Designing a minibinder for an Acinetobacter DUF551 protein

The target is a DUF551 domain-containing protein from Acinetobacter, and the sequence used here may be just one domain of it.

Target sequence: MTDLNKEREEFESDLADHLIERDSNGFYLNDEIQNYWEKHLLKVQIKVLKAELEKAKAQAVPEWISVEDCLPDEGDLVLGISKTKLAKFNVYQVVALDEFEECEINYWMPLPTVPSESGAEG

The binder is a helical miniprotein of 69 residues with this starting sequence: EEEIVRRYFRLLSIYGFDREGFDIELFYEKSREAFGPEIARNFLRNFADGSVSAERFRKTVRRILERYQ

Predicted structure:
């Protein structure tokens, strides 16, 4: 789909006309502008790599806690998930309870202990 | 997969994170160990595509480095 045209218009709206000039191959002539645009392309590549990793990690599923069921203690840091209509994907952040409303956290989990992948034998 | 992460590292270097003293590579490694590569890359993407502000991203970086170092 061509939703990228809307994003491109907004990206370019703050830029002078000479900064948004592109060559015949579609690359911005200004290297700094091209670099900023490339972050969107990295998003597409991450989706491809995510599909490849899904096959290798079918064993450990984190137990997410809904904010409607339980909230963490004040001052504790947790991994929070938010998903808004504007974001096409989950947004993960390390947050404290007093940041949940600002960050629109819907689910959270305690921060895991590392490096205990092979067990916590002391 | 690592090439995408290297592009994020370069983007963050352009933004000046290494000059601010943040060890982004260590942050990614610790995040990967704690949450897996998918969530670790999500942190980087959220900064790169603007889903979180630079200030919110800095908080995540500090918190991970302090927790897992």
């Amino acid at each position: 789909m061509t939703d990228l045209n809307k994003e491109r218009e907004e990206f370019e709206s703050d830029l002078a006309d000479h900064l948004i000039e592109r060559d015949s191959n579609g690359f911005y002539l200004n290297d700094e502008i091209q670099n900023y645009w490339e972050k969107h392309l990295l998003k597409v590549q991450i989706k491809v790599l995510k599909a490849e990793l899904e096959k290798a990690k079918a064993q450990a599923v984190p137990e997410w806690i809904s904010v409607e069921d339980c909230l963490p203690d004040e001052g504790d840091l947790v991994l929070g998930i938010s998903k808004t209509k504007l974001a096409k994907f989950n947004v993960y952040q390390v947050v404290a309870l007093d940041e949940f409303e600002e960050c629109e956290i819907n689910y959270w989990m305690p921060l895991p202990t590392v490096p205990s992948e092979s067990g916590a034998e002391g | 997969e690592e090439e995408i992460v290297r592009r994020y590292f370069r983007l963050l270097s352009i933004y000046g994170f290494d000059r601010e003293g943040f060890d982004i590579e260590l942050f990614y490694e610790k995040s990967r160990e704690a949450f897996g590569p998918e969530i670790a890359r999500n942190f980087l993407r959220n900064f790169a595509d603007g889903s979180v502000s630079a200030e919110r991203f800095r908080k995540t970086v500090r918190r991970i480095l302090e927790r897992y170092q």

The site centres on the target's strand residues Leu79 and Val91 to Val94, flanked by Phe89, the acidic Glu99 and a loop running from Leu111 to Val114. All structures and binding outcomes here are computed, with nothing measured. Each trial is compared with the baseline, the best design up to that point, and every substitution is in the binder.

1. What happens when Asp18, a loop residue with no steady target contact, becomes Glu? Predicted affinity is about the same, and the baseline stays. The binder shifts on the target, but Glu18 keeps the same charge and also finds no lasting partner.

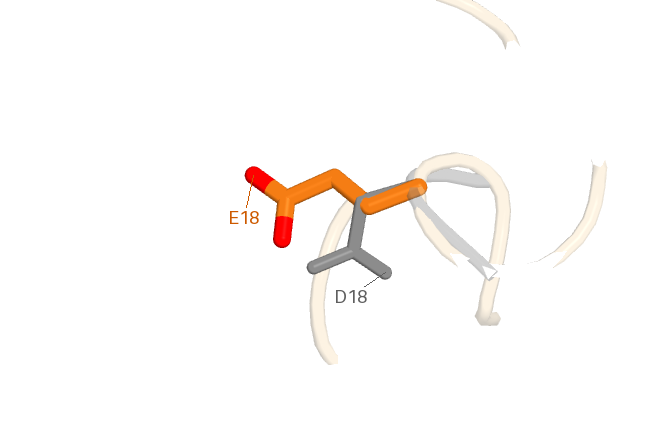
Asp18 to Glu, with the old binder overlaid on the new pose and no target residue near enough to draw; close-ups show old side chains in gray, new ones in orange and target residues in blue. In every panel, a dashed line is a polar contact in that particular model; the text goes by what most predictions agree on, which may be fewer bonds.

2. How does Arg67 to His fare in helix 4, where the arginine rests against the target's Leu111 and hydrogen-bonds to its backbone? Predicted binding hardly moves, so Arg67 stays. The shorter histidine keeps the packing without the hydrogen bond, which suggests that this bond is dispensable.

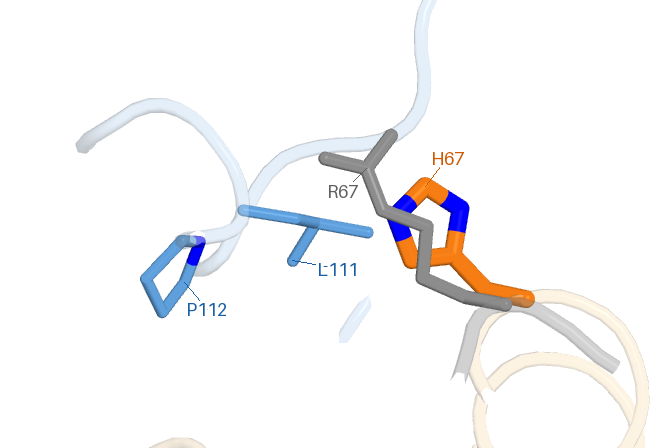
Arg67 to His beside the target's Leu111 and Pro112.

3. What comes of pairing Phe22 to Leu, in a loop, with Glu33 to Arg, in helix 2, when neither old residue steadily touches the target? Predicted affinity rises, and both enter the baseline. In a shifted pose, Arg33 lies against the target's Pro115 and forms a backbone-to-backbone hydrogen bond with Ser116, while the binder's Tyr68 leaves the target's Val114. Leu22 stays clear of the interface. Removing a negative charge near the target's Glu117 may help, but neither substitution is tested alone.

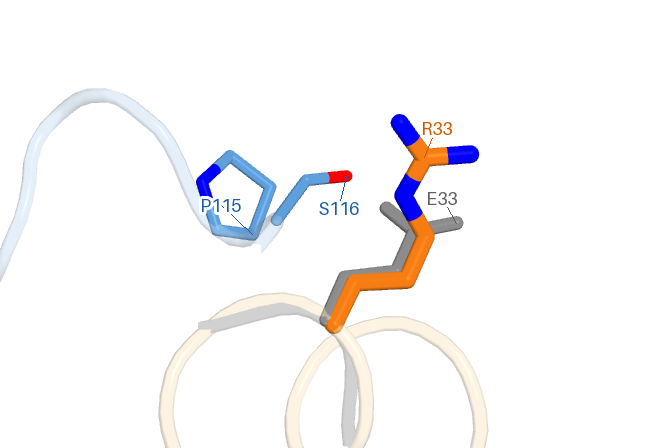
Glu33 to Arg near the target's Pro115 and Ser116, with the old binder overlaid on the new pose.

4. What if Arg7 to Leu, Ile39 to Arg and Asp49 to Arg come together? Arg7, in helix 1, contacts the target's Phe27; in helix 3, Ile39 sits against its Leu79 and Tyr92, and Asp49 grazes its Phe89. The set is predicted to diminish binding and is dropped. No reliable binding arrangement emerges. Forcing a charge onto the hydrophobic patch under Ile39 is a plausible cause, though the other substitutions may contribute.

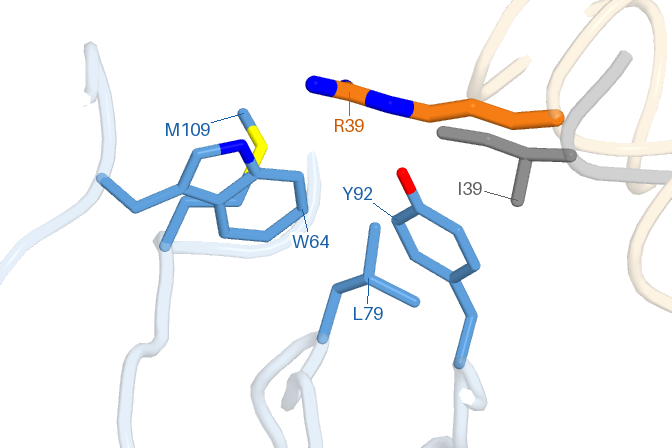
Ile39 to Arg, overlaid on the earlier pose, with the target's Trp64, Leu79, Tyr92 and Met109.

5. What does Ser51 to Gly do to a loop position that brushes the target's Leu86, Phe89 and Val91? Predicted affinity holds level, and Ser51 is retained. Gly51 has no steady contact, and as the pose shifts, the binder's Tyr68 regains the target's Val114 while Arg33 slips off Pro115. The serine's light contacts seem to count for little.

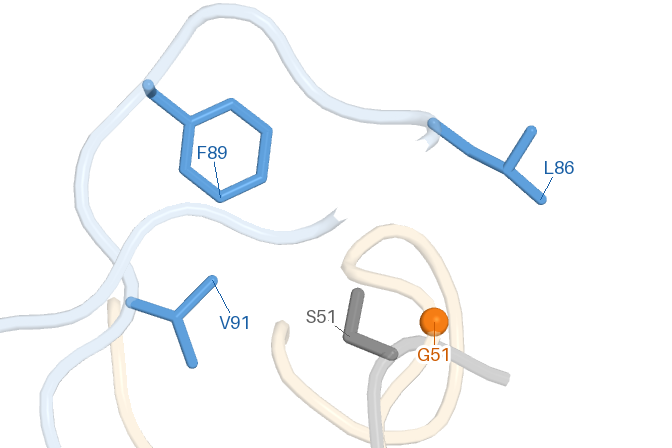
Ser51 to Gly near the target's Leu86, Phe89 and Val91.

6. How does the binder respond to Arg7 to Met, Phe35 to Met and Asp49 to Gly? Arg7 meets the target's Phe27, Asp49 skims its Phe89, and Phe35, in helix 2, nestles among its Leu79, Leu111 and Pro112. Predicted affinity falls sharply, and none is kept. The complex can no longer be modelled with confidence. Flexible methionine may fill that hollow less well than a flat ring, but glycine could also weaken helix 3, and the effects cannot be separated.

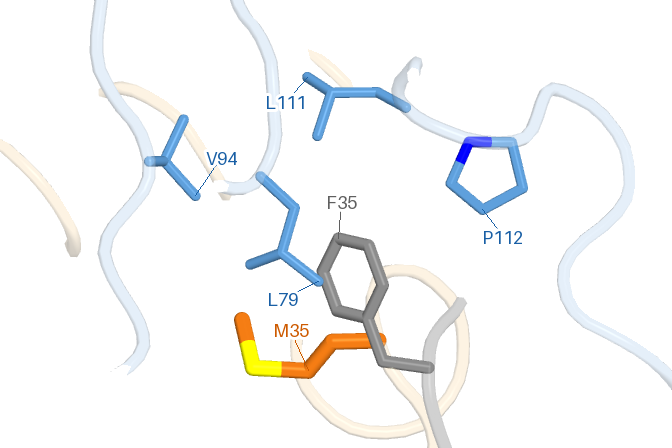
Phe35 to Met, overlaid on the earlier pose, with the target's Leu79, Val94, Leu111 and Pro112.

7. What follows from Phe43 to Lys in helix 3, where the ring presses against the target's Leu79 and Tyr92? This is predicted to diminish binding greatly, so the baseline stands. The binder's placement becomes uncertain. Lysine probably suffers because its charge would be buried against a largely nonpolar surface.

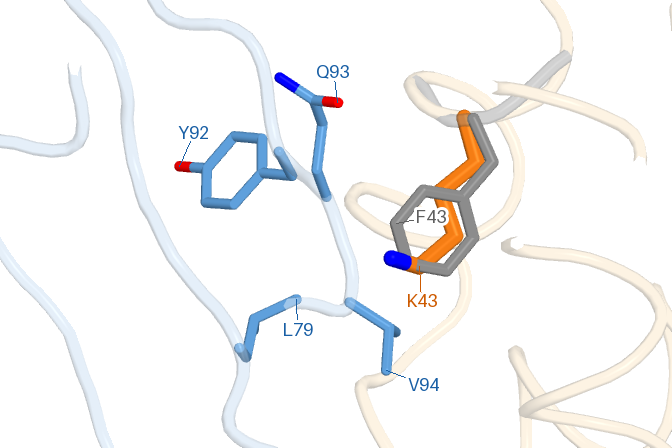
Phe43 to Lys, overlaid on the earlier pose, with the target's Leu79, Tyr92, Gln93 and Val94.

8. What about Arg33 to Leu, given that the arginine contacts the target's Pro115 and shares a backbone hydrogen bond with Ser116? Predicted affinity rises, and Leu33 joins the baseline. The leucine has no steady contact, but the pose changes. The binder's Asn46 gains a hydrogen bond to the target's Asn90 backbone, Ser51 settles against Val91, and Tyr68 returns to Val114, while the binder's Asn42 loses its bonds to the Asn90 and Tyr92 backbone. The benefit may come from this reseating.

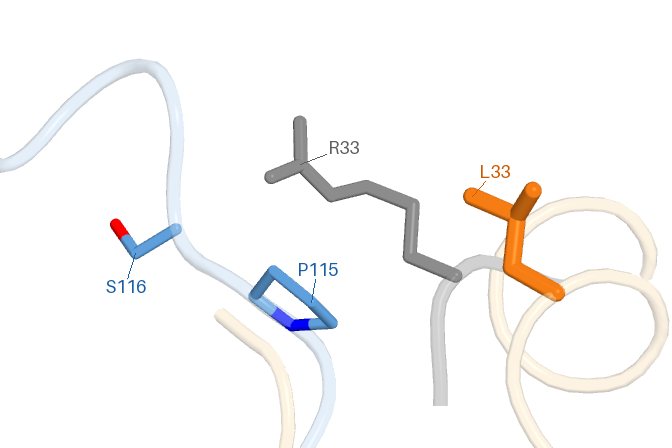
Arg33 to Leu near the target's Pro115 and Ser116.

9. What is the effect of Tyr68 to Arg, in the binder's tail, where the tyrosine hydrogen-bonds to the target's Pro112 backbone and leans on Val114? Predicted binding drops steeply, and Tyr68 stays. No trustworthy pose is found. Arginine can donate hydrogen bonds too, but it is probably a poor stand-in for an aromatic ring against this hydrophobic loop.

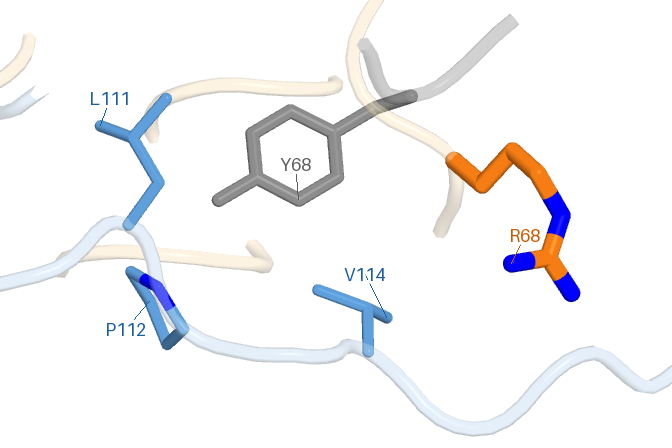
Tyr68 to Arg, overlaid on the earlier pose, with the target's Leu111, Pro112 and Val114.

10. Where do Leu33 to Arg, Phe43 to Met and Ala48 to Arg lead? Phe43 lies on the target's Leu79 and Tyr92, while Leu33 and Ala48, the latter in helix 3, have no steady partners. Together they are predicted to boost binding, and all are carried forward. Met43 keeps Tyr92, Arg33 just reaches the target's Ser118, and Arg48 makes no lasting contact. The binder's Ile39 loses Leu79, and Ser51 loosens from Val91. These contacts do not explain the gain, although methionine preserves the nonpolar character of position 43 and the arginines may suit an acidic target.

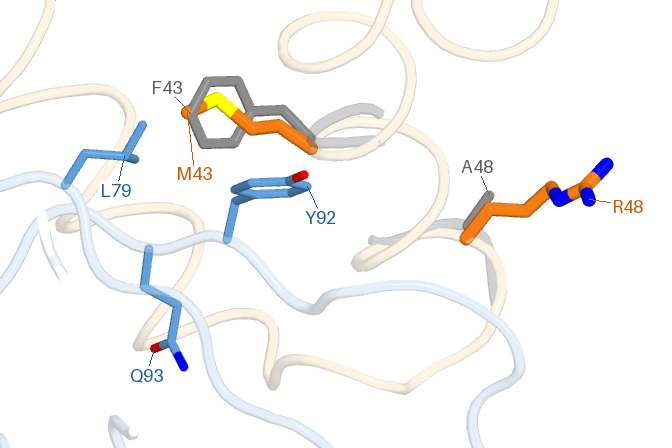
Phe43 to Met and Ala48 to Arg, with the target's Leu79, Tyr92 and Gln93.

11. What changes with Asp49 to Glu, where the aspartate only grazes the target's Phe89? Predicted affinity is essentially unchanged, and Asp49 remains. Glutamate brings the same charge and the same faint contact.

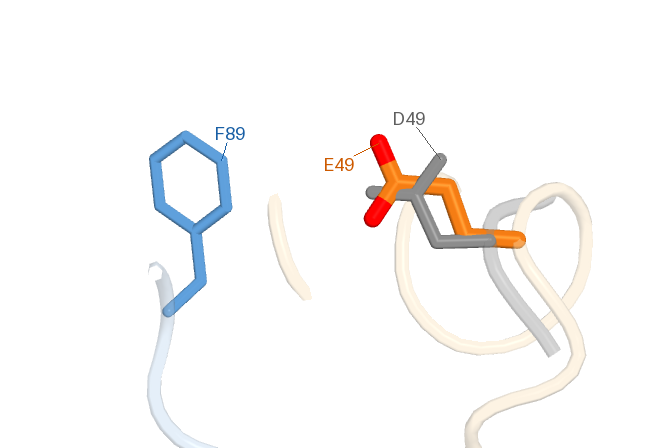
Asp49 to Glu beside the target's Phe89.

12. How does Glu1 to Ser play out at the binder's tip, which has no steady contact with the target? Predicted affinity rises, making this the baseline. Ser1 is also out of contact, but the binder's Arg33 now rests on the target's Val114 and hydrogen-bonds to the Pro115 backbone. Shedding a negative charge may reduce repulsion from the acidic target, though any link to Arg33 is indirect.

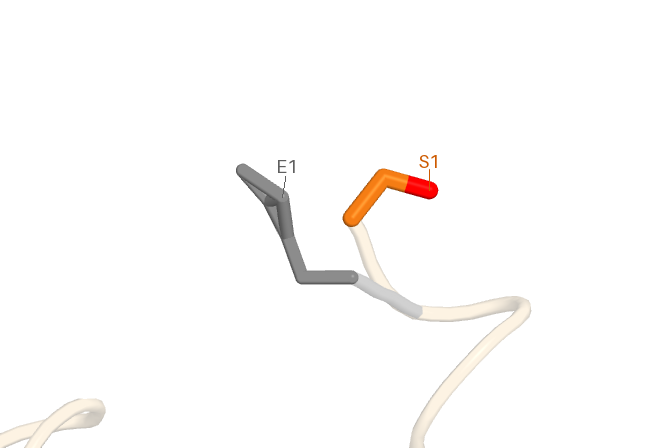
Glu1 to Ser, with the old binder overlaid on the new pose and no target residue near enough to draw.

13. What does Met43 to Leu bring, with the methionine now touching both the target's Leu79 and Tyr92? Predicted affinity falls, so Met43 is kept. Leucine holds only Tyr92. The binder's Asn46 also loses the target's Asn90 and Val91, and Arg33 loses its bond to Pro115. Shorter and branched, leucine may not reach across the patch as methionine and phenylalanine can.

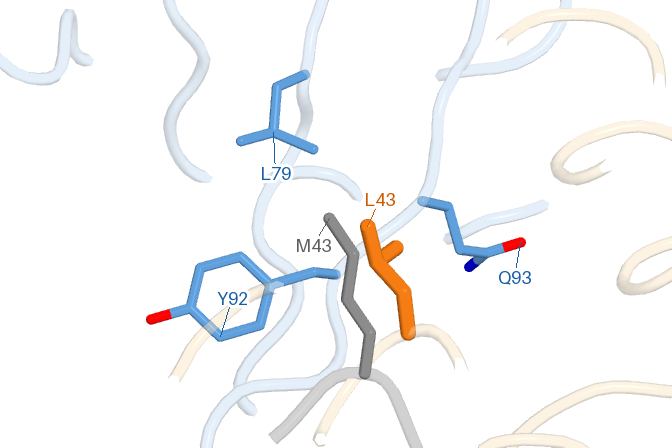
Met43 to Leu, with the target's Leu79, Tyr92 and Gln93.

14. How does Asp49 to Glu behave in this baseline, where the aspartate has no steady contact? It makes no clear difference to predicted binding and is set aside. The longer side chain brushes the target's Phe89, apparently too lightly to matter.

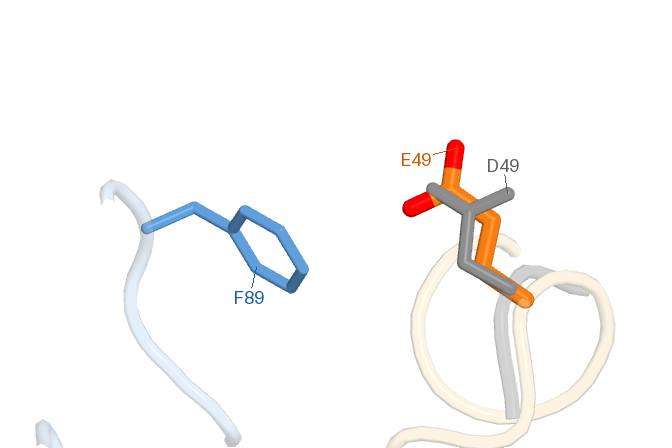
Asp49 to Glu in this baseline, near the target's Phe89.

15. What results from Leu12 to Ile, Ser51 to Gly and Ile64 to Val? Leu12, in helix 1, is off the interface, Ser51 skims the target's Ala87 and Val91, and Ile64, in helix 4, sits against its Val94. Predicted affinity stays about level, and the baseline is unchanged. Ile12 has no steady contact, Gly51 grazes Val91, and the smaller Val64 only just reaches Val94. Modest trimming seems tolerable here.

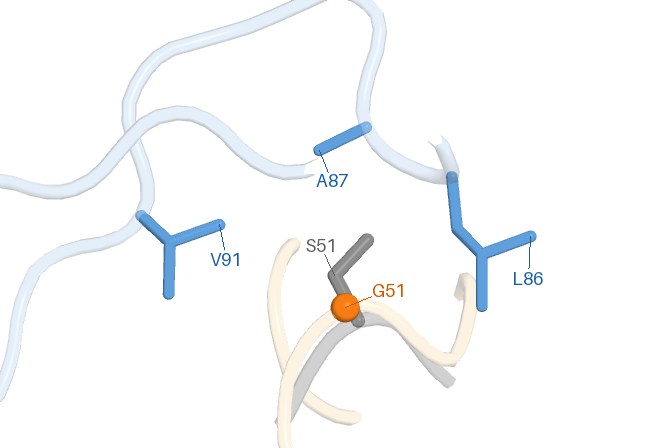
Ser51 to Gly near the target's Leu86, Ala87 and Val91.

16. What happens with Leu11 to Tyr, at a helix 1 position with no lasting target contact? Predicted binding is much the same, so Leu11 stays. The larger ring finds no partner on the target either.

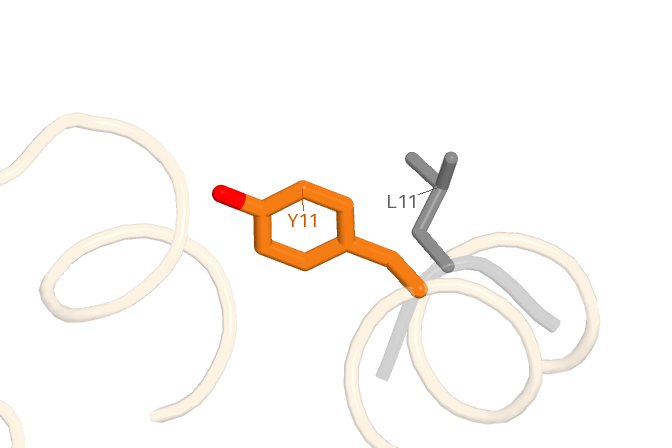
Leu11 to Tyr, with no target residue near enough to draw.

The best design overall comes from trial 12 and carries Glu1 to Ser, Phe22 to Leu, Glu33 to Arg, Phe43 to Met and Ala48 to Arg. Its predicted affinity is far above that of the start, and its interface is modelled with confidence.

Final sequence: SEEIVRRYFRLLSIYGFDREGLDIELFYEKSRRAFGPEIARNMLRNFRDGSVSAERFRKTVRRILERYQ

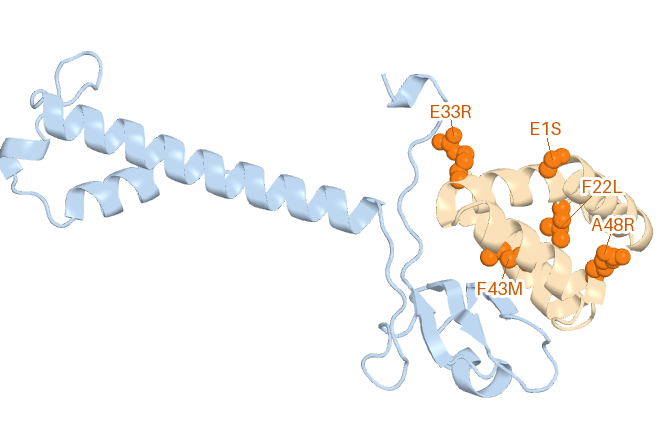
The whole final complex, with the target in pale blue, the binder in pale orange and side chains that differ from the start as orange spheres.

What does this target want from a binder? The predictions favor nonpolar cover for its Leu79, Tyr92 and Leu111 to Val114 loop. In the binder, that means a long hydrophobic side chain at 43, where methionine does better than leucine, and tyrosine at 68. Phe35 and Ile39 also look worth keeping, although they are changed only alongside other residues.

Around this core, the binder's Asn46, Thr60 and Arg63 hydrogen-bond to the target's backbone at Asn90, Tyr92 and Val94, and its Arg56, Lys59 and Arg63 form salt bridges with Glu99. These appear in the final model but are not tested by substitution. Binder positions 51, 64 and 67 tolerate the smaller residues tried, and position 33 can take arginine or leucine.

The predictions lean toward less negative charge on the binder, even away from the interface. They argue against putting positive charge on the hydrophobic contacts, most clearly at binder positions 43 and 68.